# Interface mutations in a nanobody against a DUF3025 protein

## The starting design and its site

The starting design was a 115-residue nanobody modelled against a DUF3025 domain-containing protein from Pseudomonadota. All structures and outcomes here came from computed predictions of the interface, not from measurements.

Target sequence: MDEWRQHFLNSSPMFEPLRGVGESLEKLERWPTLDELNALLSPSIRTASGAAIRFVPQDGKPRCMEEKYEARIYLSGEVQTRTENWHDLFNALVWLAFPETKTAINALHFSAISQSASAEAGNRGKTQDVLTLFDESGVVVLYADDEQADLLREHRWTELFWERRQAVTERMKFVIFGHSLYEKALKPYVGFTGKGLMLRVGSSLAAFPGEQAQELDQLIASGLAERVNDALCPVPLLGVPGWWPDNETPAFYQNTEYFRAKKPERVRY

Starting nanobody: QLQLVESGGGLVQAGGSMRLSCAASRNIKYLLMGWHRQAPGKQRELVAKIIASITTYADSVKGRFTISRDNTKNTVYLQMNSLKVEDTAVYYCAAYSFLEEEDYWGQGTQVTVSS

Backbone model:
Amino acid sequence: MDEWRQHFLNSSPMFEPLRGVGESLEKLERWPTLDELNALLSPSIRTASGAAIRFVPQDGKPRCMEEKYEARIYLSGEVQTRTENWHDLFNALVWLAFPETKTAINALHFSAISQSASAEAGNRGKTQDVLTLFDESGVVVLYADDEQADLLREHRWTELFWERRQAVTERMKFVIFGHSLYEKALKPYVGFTGKGLMLRVGSSLAAFPGEQAQELDQLIASGLAERVNDALCPVPLLGVPGWWPDNETPAFYQNTEYFRAKKPERVRY
Amino acid sequence: QLQLVESGGGLVQAGGSMRLSCAASRNIKYLLMGWHRQAPGKQRELVAKIIASITTYADSVKGRFTISRDNTKNTVYLQMNSLKVEDTAVYYCAAYSFLEEEDYWGQGTQVTVSS
Repeated sequence: MDEWRQHFLNSSPMFEPLRGVGESLEKLERWPTLDELNALLSPSIRTASGAAIRFVPQDGKPRCMEEKYEARIYLSGEVQTRTENWHDLFNALVWLAFPETKTAINALHFSAISQSASAEAGNRGKTQDVLTLFDESGVVVLYADDEQADLLREHRWTELFWERRQAVTERMKFVIFGHSLYEKALKPYVGFTGKGLMLRVGSSLAAFPGEQAQELDQLIASGLAERVNDALCPVPLLGVPGWWPDNETPAFYQNTEYFRAKKPERVRY
Repeated sequence: QLQLVESGGGLVQAGGSMRLSCAASRNIKYLLMGWHRQAPGKQRELVAKIIASITTYADSVKGRFTISRDNTKNTVYLQMNSLKVEDTAVYYCAAYSFLEEEDYWGQGTQVTVSS
């Protein structure tokens, strides 16, 4: 049983995506009940099968069959949720903040689970692994210019986060999605890394998102679905401008155990 | 490469209705889809967009126009009701792909609303 932390959403800029949906919960002097979580759900939050989402007690058995977990959500809308547990609270908050993305992940999982054994079984397994990784540890990287995205993909961390710091602040947006990352953000540590989904925005239909959470969720859901077979990019989250006090100096980016270089084709000694 | 082909445009009297269609050359299930229009002497403007099931409309058409999609036919529709002379424009179907990182445009279809 985890210890409750009042006002946890104000402890870091990393929690910004959850502040709107979690405002009433973070003021509580004790853990929210499932009824309090369910009171925040809109009836419009539904799986692709049409089932309305609700948070339900976990049955107490070890979670050894993830496919049953996802199928239960898809078919009945029932999200098994432990009480007094940060991991499951953040999963619930992500459902509230990013319902279109969560339902897309669930639908893609269910599609893979329900398919017969075909010649493409290995591809479905890779897709499920990417979905699980993004759902647990995903960070969305929205970018307007290819230059910064290329620096990120090439692990040129000092160039990106320090030399181009103004451009990162003005022309990129980092959005934590993975509920395991939000849990870790309660006590961040050097080594804290997300799995980045890179989405180019600034087009005619995909404008750089403002403060409207629904537009952001829709962009992420569409982008994830199109790029589900792409590898996710590592993102050292404490490097993001404004997210960690020590990154306000360039020396922080010289820690190559955390800000690792991209693996070269060959290394000569 | 994605091809978009609009149809359904033409002449209509003010107060009338018209439905535009946009046929896509491939699956549109995960694409951002929308309609833009360009009146003579004006810049192209967004009319409506649809992402999955969520729709967004320009203020000038809200309540009169409805965007919808049929993923099984790879087609997007724009139902236009209570048409006004100021709705006269070339209407363009548009798509955006996060995978290809490109905008796609149809050739446009003329809509003329007469008084």

Numbering runs sequentially along each chain and follows no antibody scheme. The nanobody lay across the target's helical surface from Gln214 to Glu226 and the neighboring strand and loop from Leu199 to Ala206. Binder Leu32, His36, Lys49 and Tyr96 gathered around target Leu205, while Ile51 and Ile54 of CDR2 met target Gln218. In CDR3, Phe98 rested among target Leu199, Ala206, Leu219, Ser222 and Gly223, and Glu101 formed a salt bridge with target Arg227.

Each candidate was built from and compared with the parent sequence, meaning the best design up to that point.

## The ends of the helical surface

The first candidate was Tyr30Asn+Leu99Lys. Tyr30 in CDR1 had touched target Ala225 and made a backbone hydrogen bond to Ser222. Leu99 in CDR3 had rested on target Glu226, with a backbone hydrogen bond to Arg227. The modelled interaction became stronger, and this candidate became the parent sequence. Asn30 lay against target Ala225 and Glu226, while Lys99 kept the Glu226 contact and formed a salt bridge with target Asp230. A positive charge plausibly suited this acidic patch, although either mutation could have contributed.

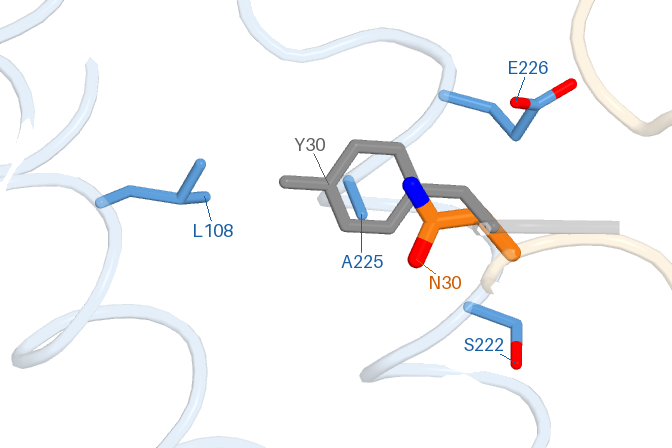
Tyr30Asn is shown with target Ser222, Ala225 and Glu226, with the old side chain gray, the new one orange and target residues blue. The close-ups each come from a single predicted structure, whose polar contacts are dashed; the discussion ignores those that don't recur across predictions.

Ile54Val shortened a CDR2 side chain that had touched target Gln214 and Gln218. Predicted binding was about the same, so the parent sequence stayed. Valine reached only Gln218, suggesting that the Gln214 contact contributed little.

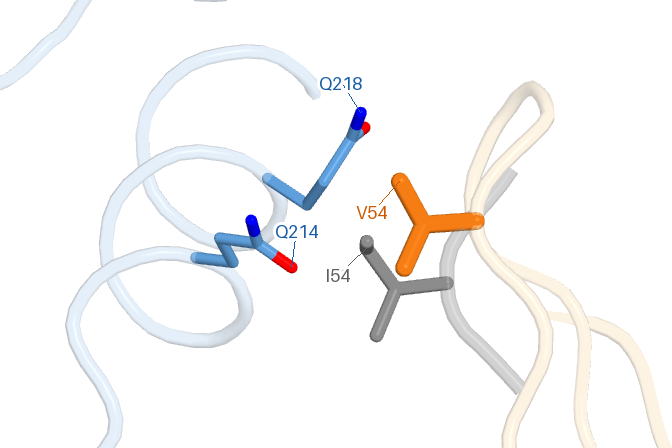
Ile54Val is shown beside target Gln214 and Gln218.

## CDR3 and the target loops

Lys99Ile replaced the lysine that lay against target Glu226 and paired with Asp230. This weakened the modelled interaction, and lysine was retained. Isoleucine touched target Glu226 and Arg227 but could form no salt bridge. Elsewhere, binder Phe98 regained a backbone hydrogen bond to target Glu226, and binder His36 lost contact with target Leu205. The missing charge was a likely cause of the decline.

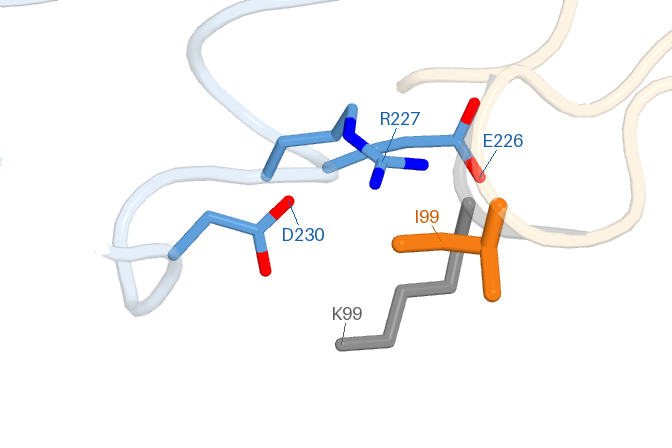
Lys99Ile is shown with target Glu226, Arg227 and Asp230.

Asp103Glu lengthened an acidic residue that only grazed target Ser203 and Ser204. The modelled interaction held steady, and the mutation was not kept. Glutamate hydrogen-bonded to target Ser204 and to the backbone of Ser204 and Leu205. Such bonds may have done little more than replace bonds to water.

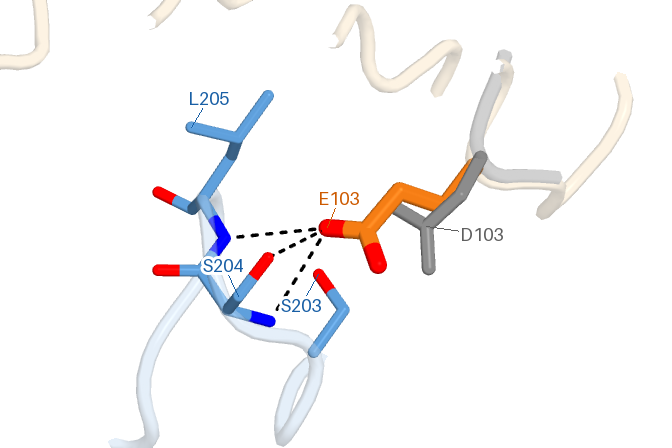
Asp103Glu is shown beside target Ser203, Ser204 and Leu205.

Phe98Met exchanged the aromatic residue that contacted target Leu199, Leu219, Ser222, Gly223 and Glu226 and made a backbone hydrogen bond to Arg227. The modelled interaction was far weaker, so phenylalanine stayed. The candidate could not be placed reliably on the target. Methionine is also hydrophobic, but its flexible chain probably could not fill the space as a broad, rigid ring did.

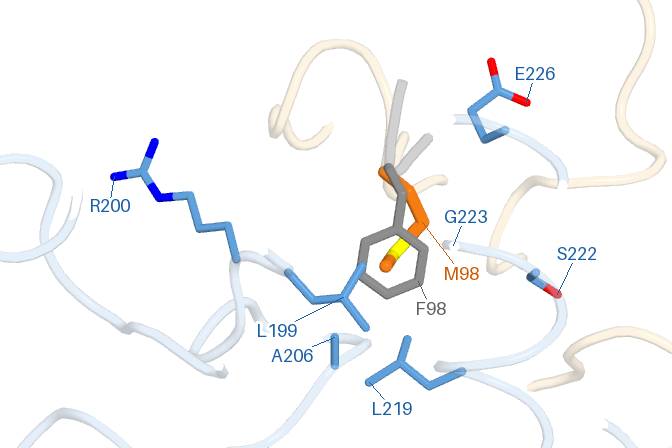
Phe98Met is shown among target residues including Leu199, Leu219, Ser222 and Gly223.

## CDR1 and CDR2 along the helix

Leu31Val+Ile51Asp changed a CDR1 residue in marginal contact with target Glu226 and a CDR2 residue resting on target Gln218. Predicted binding fell sharply, and the pair was discarded. No dependable bound arrangement emerged. Placing a charge near the target's leucines and Glu215 may have been costly, but an effect of Val31 on loop shape could not be excluded.

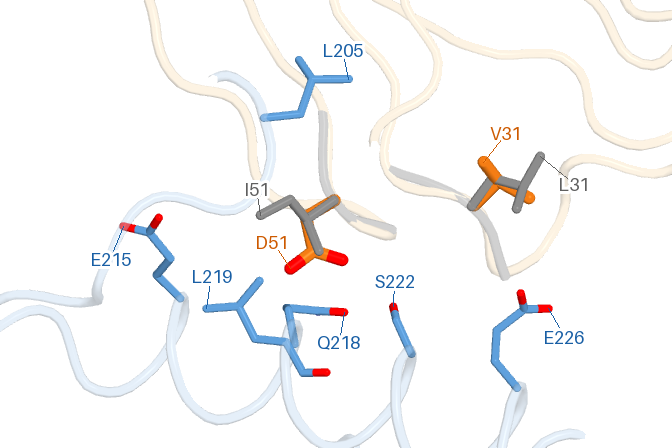
Leu31Val+Ile51Asp is overlaid on the parent's pose, with target Leu205, Glu215, Gln218, Leu219 and Glu226.

In Asn30Tyr+Leu32Thr, the outgoing asparagine had touched target Ala225 and Glu226, and the leucine had touched target Leu205 and Ala206. The modelled interaction became much weaker, and neither mutation was kept. The complex was too uncertain to assign contacts. Because the starting design had accommodated Tyr30, reduced hydrophobic packing at position 32 was the likelier explanation, though Thr32 was not tested alone.

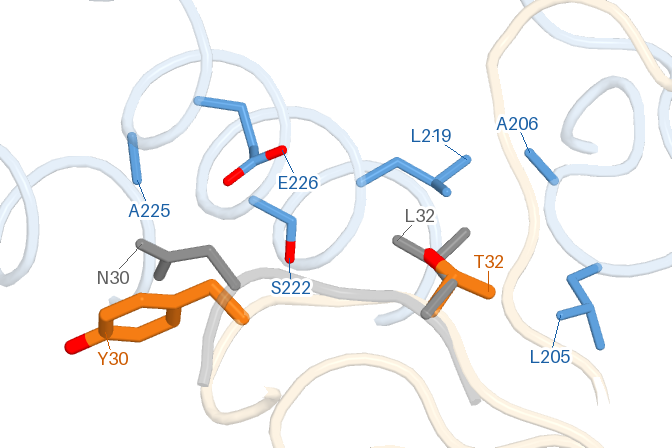
Asn30Tyr+Leu32Thr is overlaid on the parent's pose, with target Leu205, Ala206, Ala225 and Glu226.

Ala52Gly removed the methyl group from a CDR2 residue that brushed target Gln218. The modelled interaction strengthened, making this the new parent sequence. Glycine itself still scarcely met the target, but binder Ser53 gained a hydrogen bond to Gln218, while binder Tyr96 lost contact with target Ser203. Added backbone freedom may have let CDR2 settle more favorably.

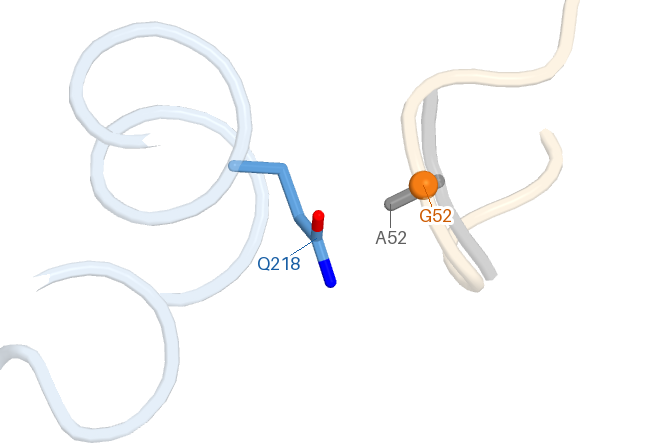
Ala52Gly is shown beside target Gln218.

## The hydrophobic patch and its rim

Leu32Ile moved the branch point of the side chain lying on target Leu205 and Ala206. Predicted strength was essentially unchanged, and leucine stayed. Isoleucine kept both contacts, and binder Ala94 also reached target Leu205. The patch apparently accepted either shape at this size and hydrophobicity.

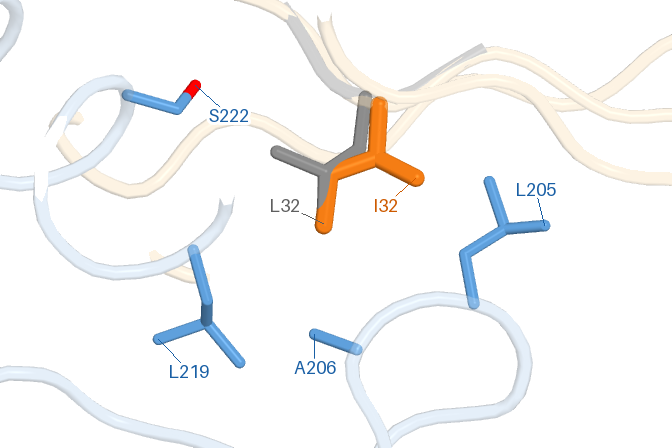
Leu32Ile is shown with target Leu205, Ala206, Leu219 and Ser222.

Ile51Val+Ile54Val trimmed Ile51, then against target Gln218 and Leu219, and Ile54, against target Gln214 and Gln218. With no appreciable change in the modelled interaction, the parent sequence stood. The valines preserved those contacts, and Val54 also touched target Glu215. Slightly smaller nonpolar side chains therefore seemed sufficient.

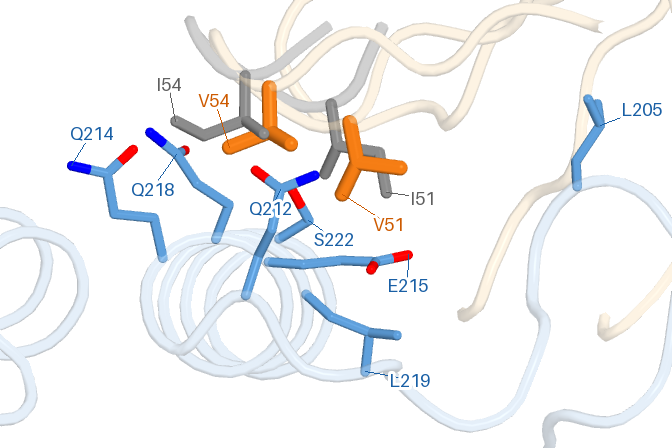
Ile51Val+Ile54Val is shown with target Gln214, Glu215, Gln218 and Leu219.

Asp103Tyr put an aromatic ring where aspartate had only skimmed target Ser203. The result was a weaker modelled interaction, and aspartate remained. Tyrosine found no stable partner, and binder His36 lost a hydrogen bond to target Ser204. Binder Asn30 traded its Ala225 contact and backbone bond to Ser222 for packing against Ser222 and a hydrogen bond to Glu226. These shifts hinted at an altered fit but did not clearly explain the loss.

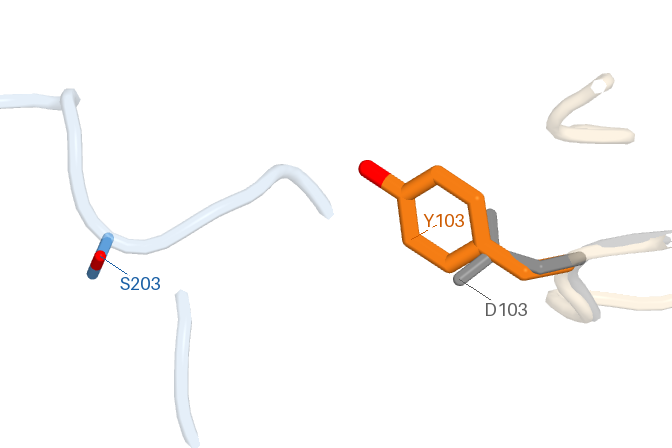
Asp103Tyr is shown near target Ser203.

Leu32Ile+Glu102Lys combined the change over target Leu205 and Ala206 with a charge reversal at a CDR3 position lacking any persistent target contact. Computed binding stayed level, and the pair was not adopted. Ile32 retained both contacts and Lys102 remained unengaged, which probably explained why its charge mattered little.

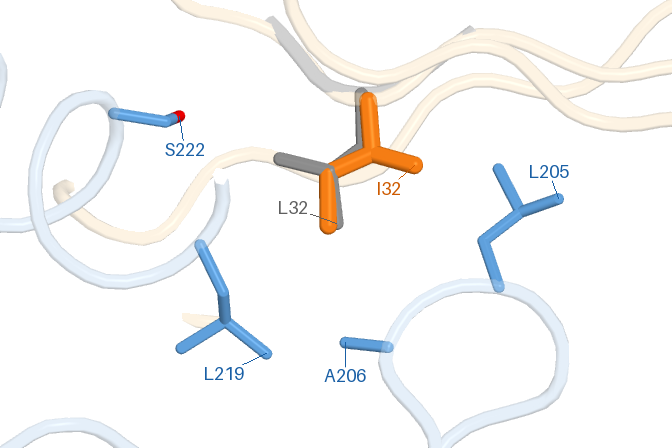
The Leu32Ile mutation of this pair is shown with target Leu205, Ala206, Leu219 and Ser222.

## Binder Leu32 and the serines facing the helix

Leu32His+Ser97Arg replaced the leucine on target Leu205 and Ala206 together with the CDR3 serine that hydrogen-bonded to target Glu226. The modelled interaction weakened greatly, and the candidate was dropped. It had no trustworthy placement on the target. A polar ring on the hydrophobic patch, a bulky arginine in the serine's space, or both could have been responsible.

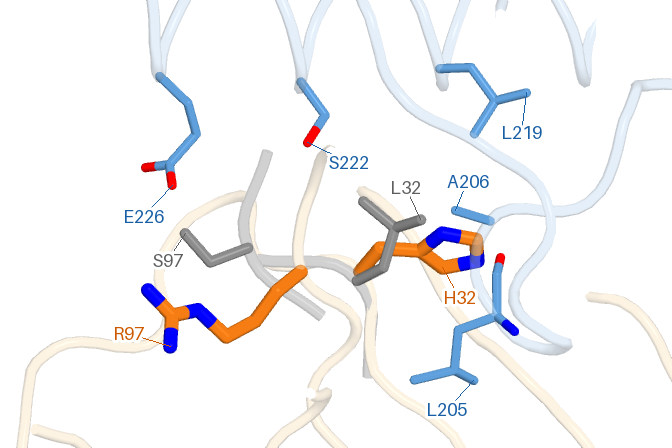
Leu32His+Ser97Arg is overlaid on the parent's pose, with target Leu205, Ala206 and Glu226.

Leu32Ile+Ser53Thr altered the same leucine and the serine that hydrogen-bonded to target Gln218. Predicted binding was comparable, leaving the parent sequence in place. Ile32 again met target Leu205 and Ala206, whereas Thr53 made only slight contact with Gln218. That hydrogen bond thus appeared dispensable and might not explain the earlier gain from Gly52.

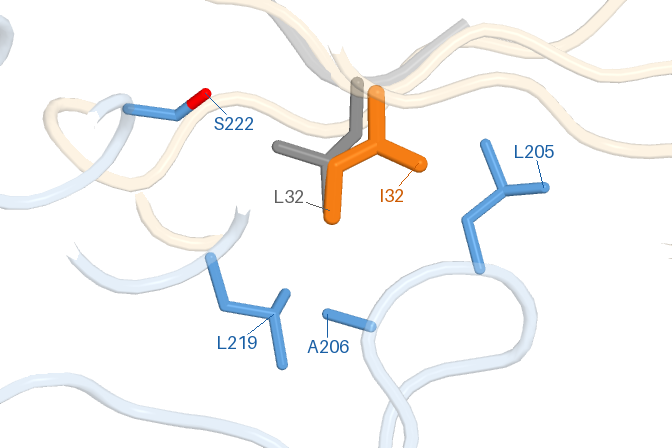
The Leu32Ile mutation of this candidate is shown near target Leu205, Ala206, Leu219 and Ser222.

Ser97His changed only the serine bonded to target Glu226. A far weaker modelled interaction followed, and serine was kept. No reliable complex was obtained. Both candidates with a larger residue here had fared badly, consistent with crowding or the loss of a closely fitted hydrogen bond.

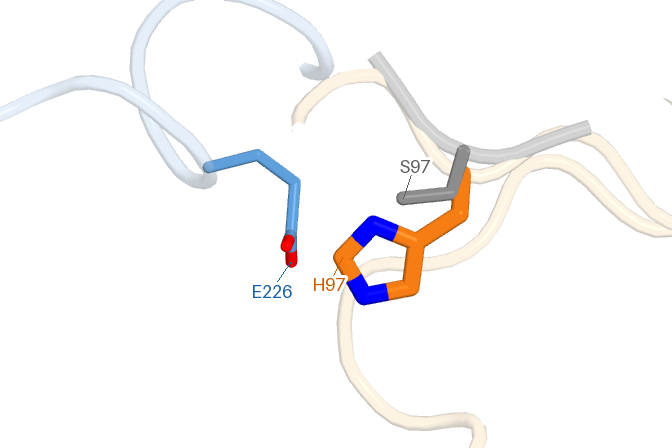
Ser97His is shown beside target Glu226.

Ser53Thr, on its own, added a methyl group to the serine bonded to target Gln218. The modelled interaction hardly moved, and the parent sequence was retained. This time threonine kept the hydrogen bond. Similar outcomes with and without that bond suggested it played a minor part.

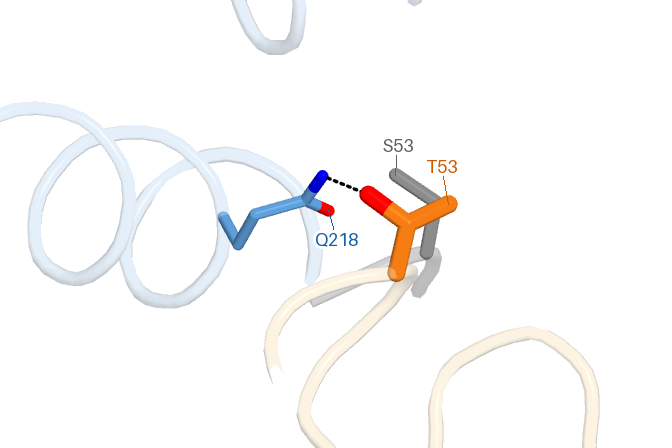
Ser53Thr is shown beside target Gln218.

## The whole interface

The best design was Tyr30Asn+Ala52Gly+Leu99Lys. Its interface was confidently predicted, and its modelled interaction was far stronger than that of the starting design.

Final nanobody: QLQLVESGGGLVQAGGSMRLSCAASRNIKNLLMGWHRQAPGKQRELVAKIIGSITTYADSVKGRFTISRDNTKNTVYLQMNSLKVEDTAVYYCAAYSFKEEEDYWGQGTQVTVSS

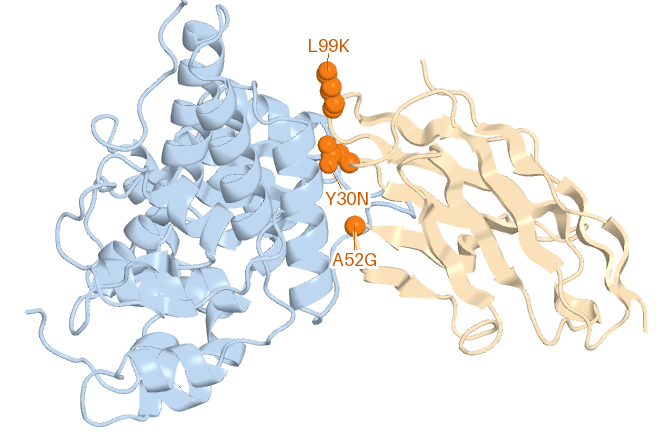
The final complex is shown with the target pale blue, the binder pale orange and the side chains that differ from the start as orange spheres.

The predictions favored a hydrophobic center, with phenylalanine at binder position 98 against target Leu199 and Leu219, and leucine or isoleucine at 32 over target Leu205 and Ala206. Beside it, they favored a small hydrogen-bonding serine at 97 facing target Glu226. Lysine was preferred to isoleucine at 99, although its salt bridge to target Asp230 was absent from the final model, and the contribution of the accompanying Asn30 was never isolated. In CDR2, glycine was favored over alanine at 52, isoleucine or valine served at 51 and 54, and serine or threonine served at 53.

Binder His36, Lys49, Tyr96 and Glu101 supplied further packing and hydrogen bonds, with salt bridges from Lys49 to target Glu215 and from Glu101 to target Arg227, but these positions were not varied. The predictions argued against methionine at 98, bulky residues at 97 and tyrosine at 103. On the less direct evidence of paired mutations, they also disfavored polar residues at 32 and a negative charge at 51.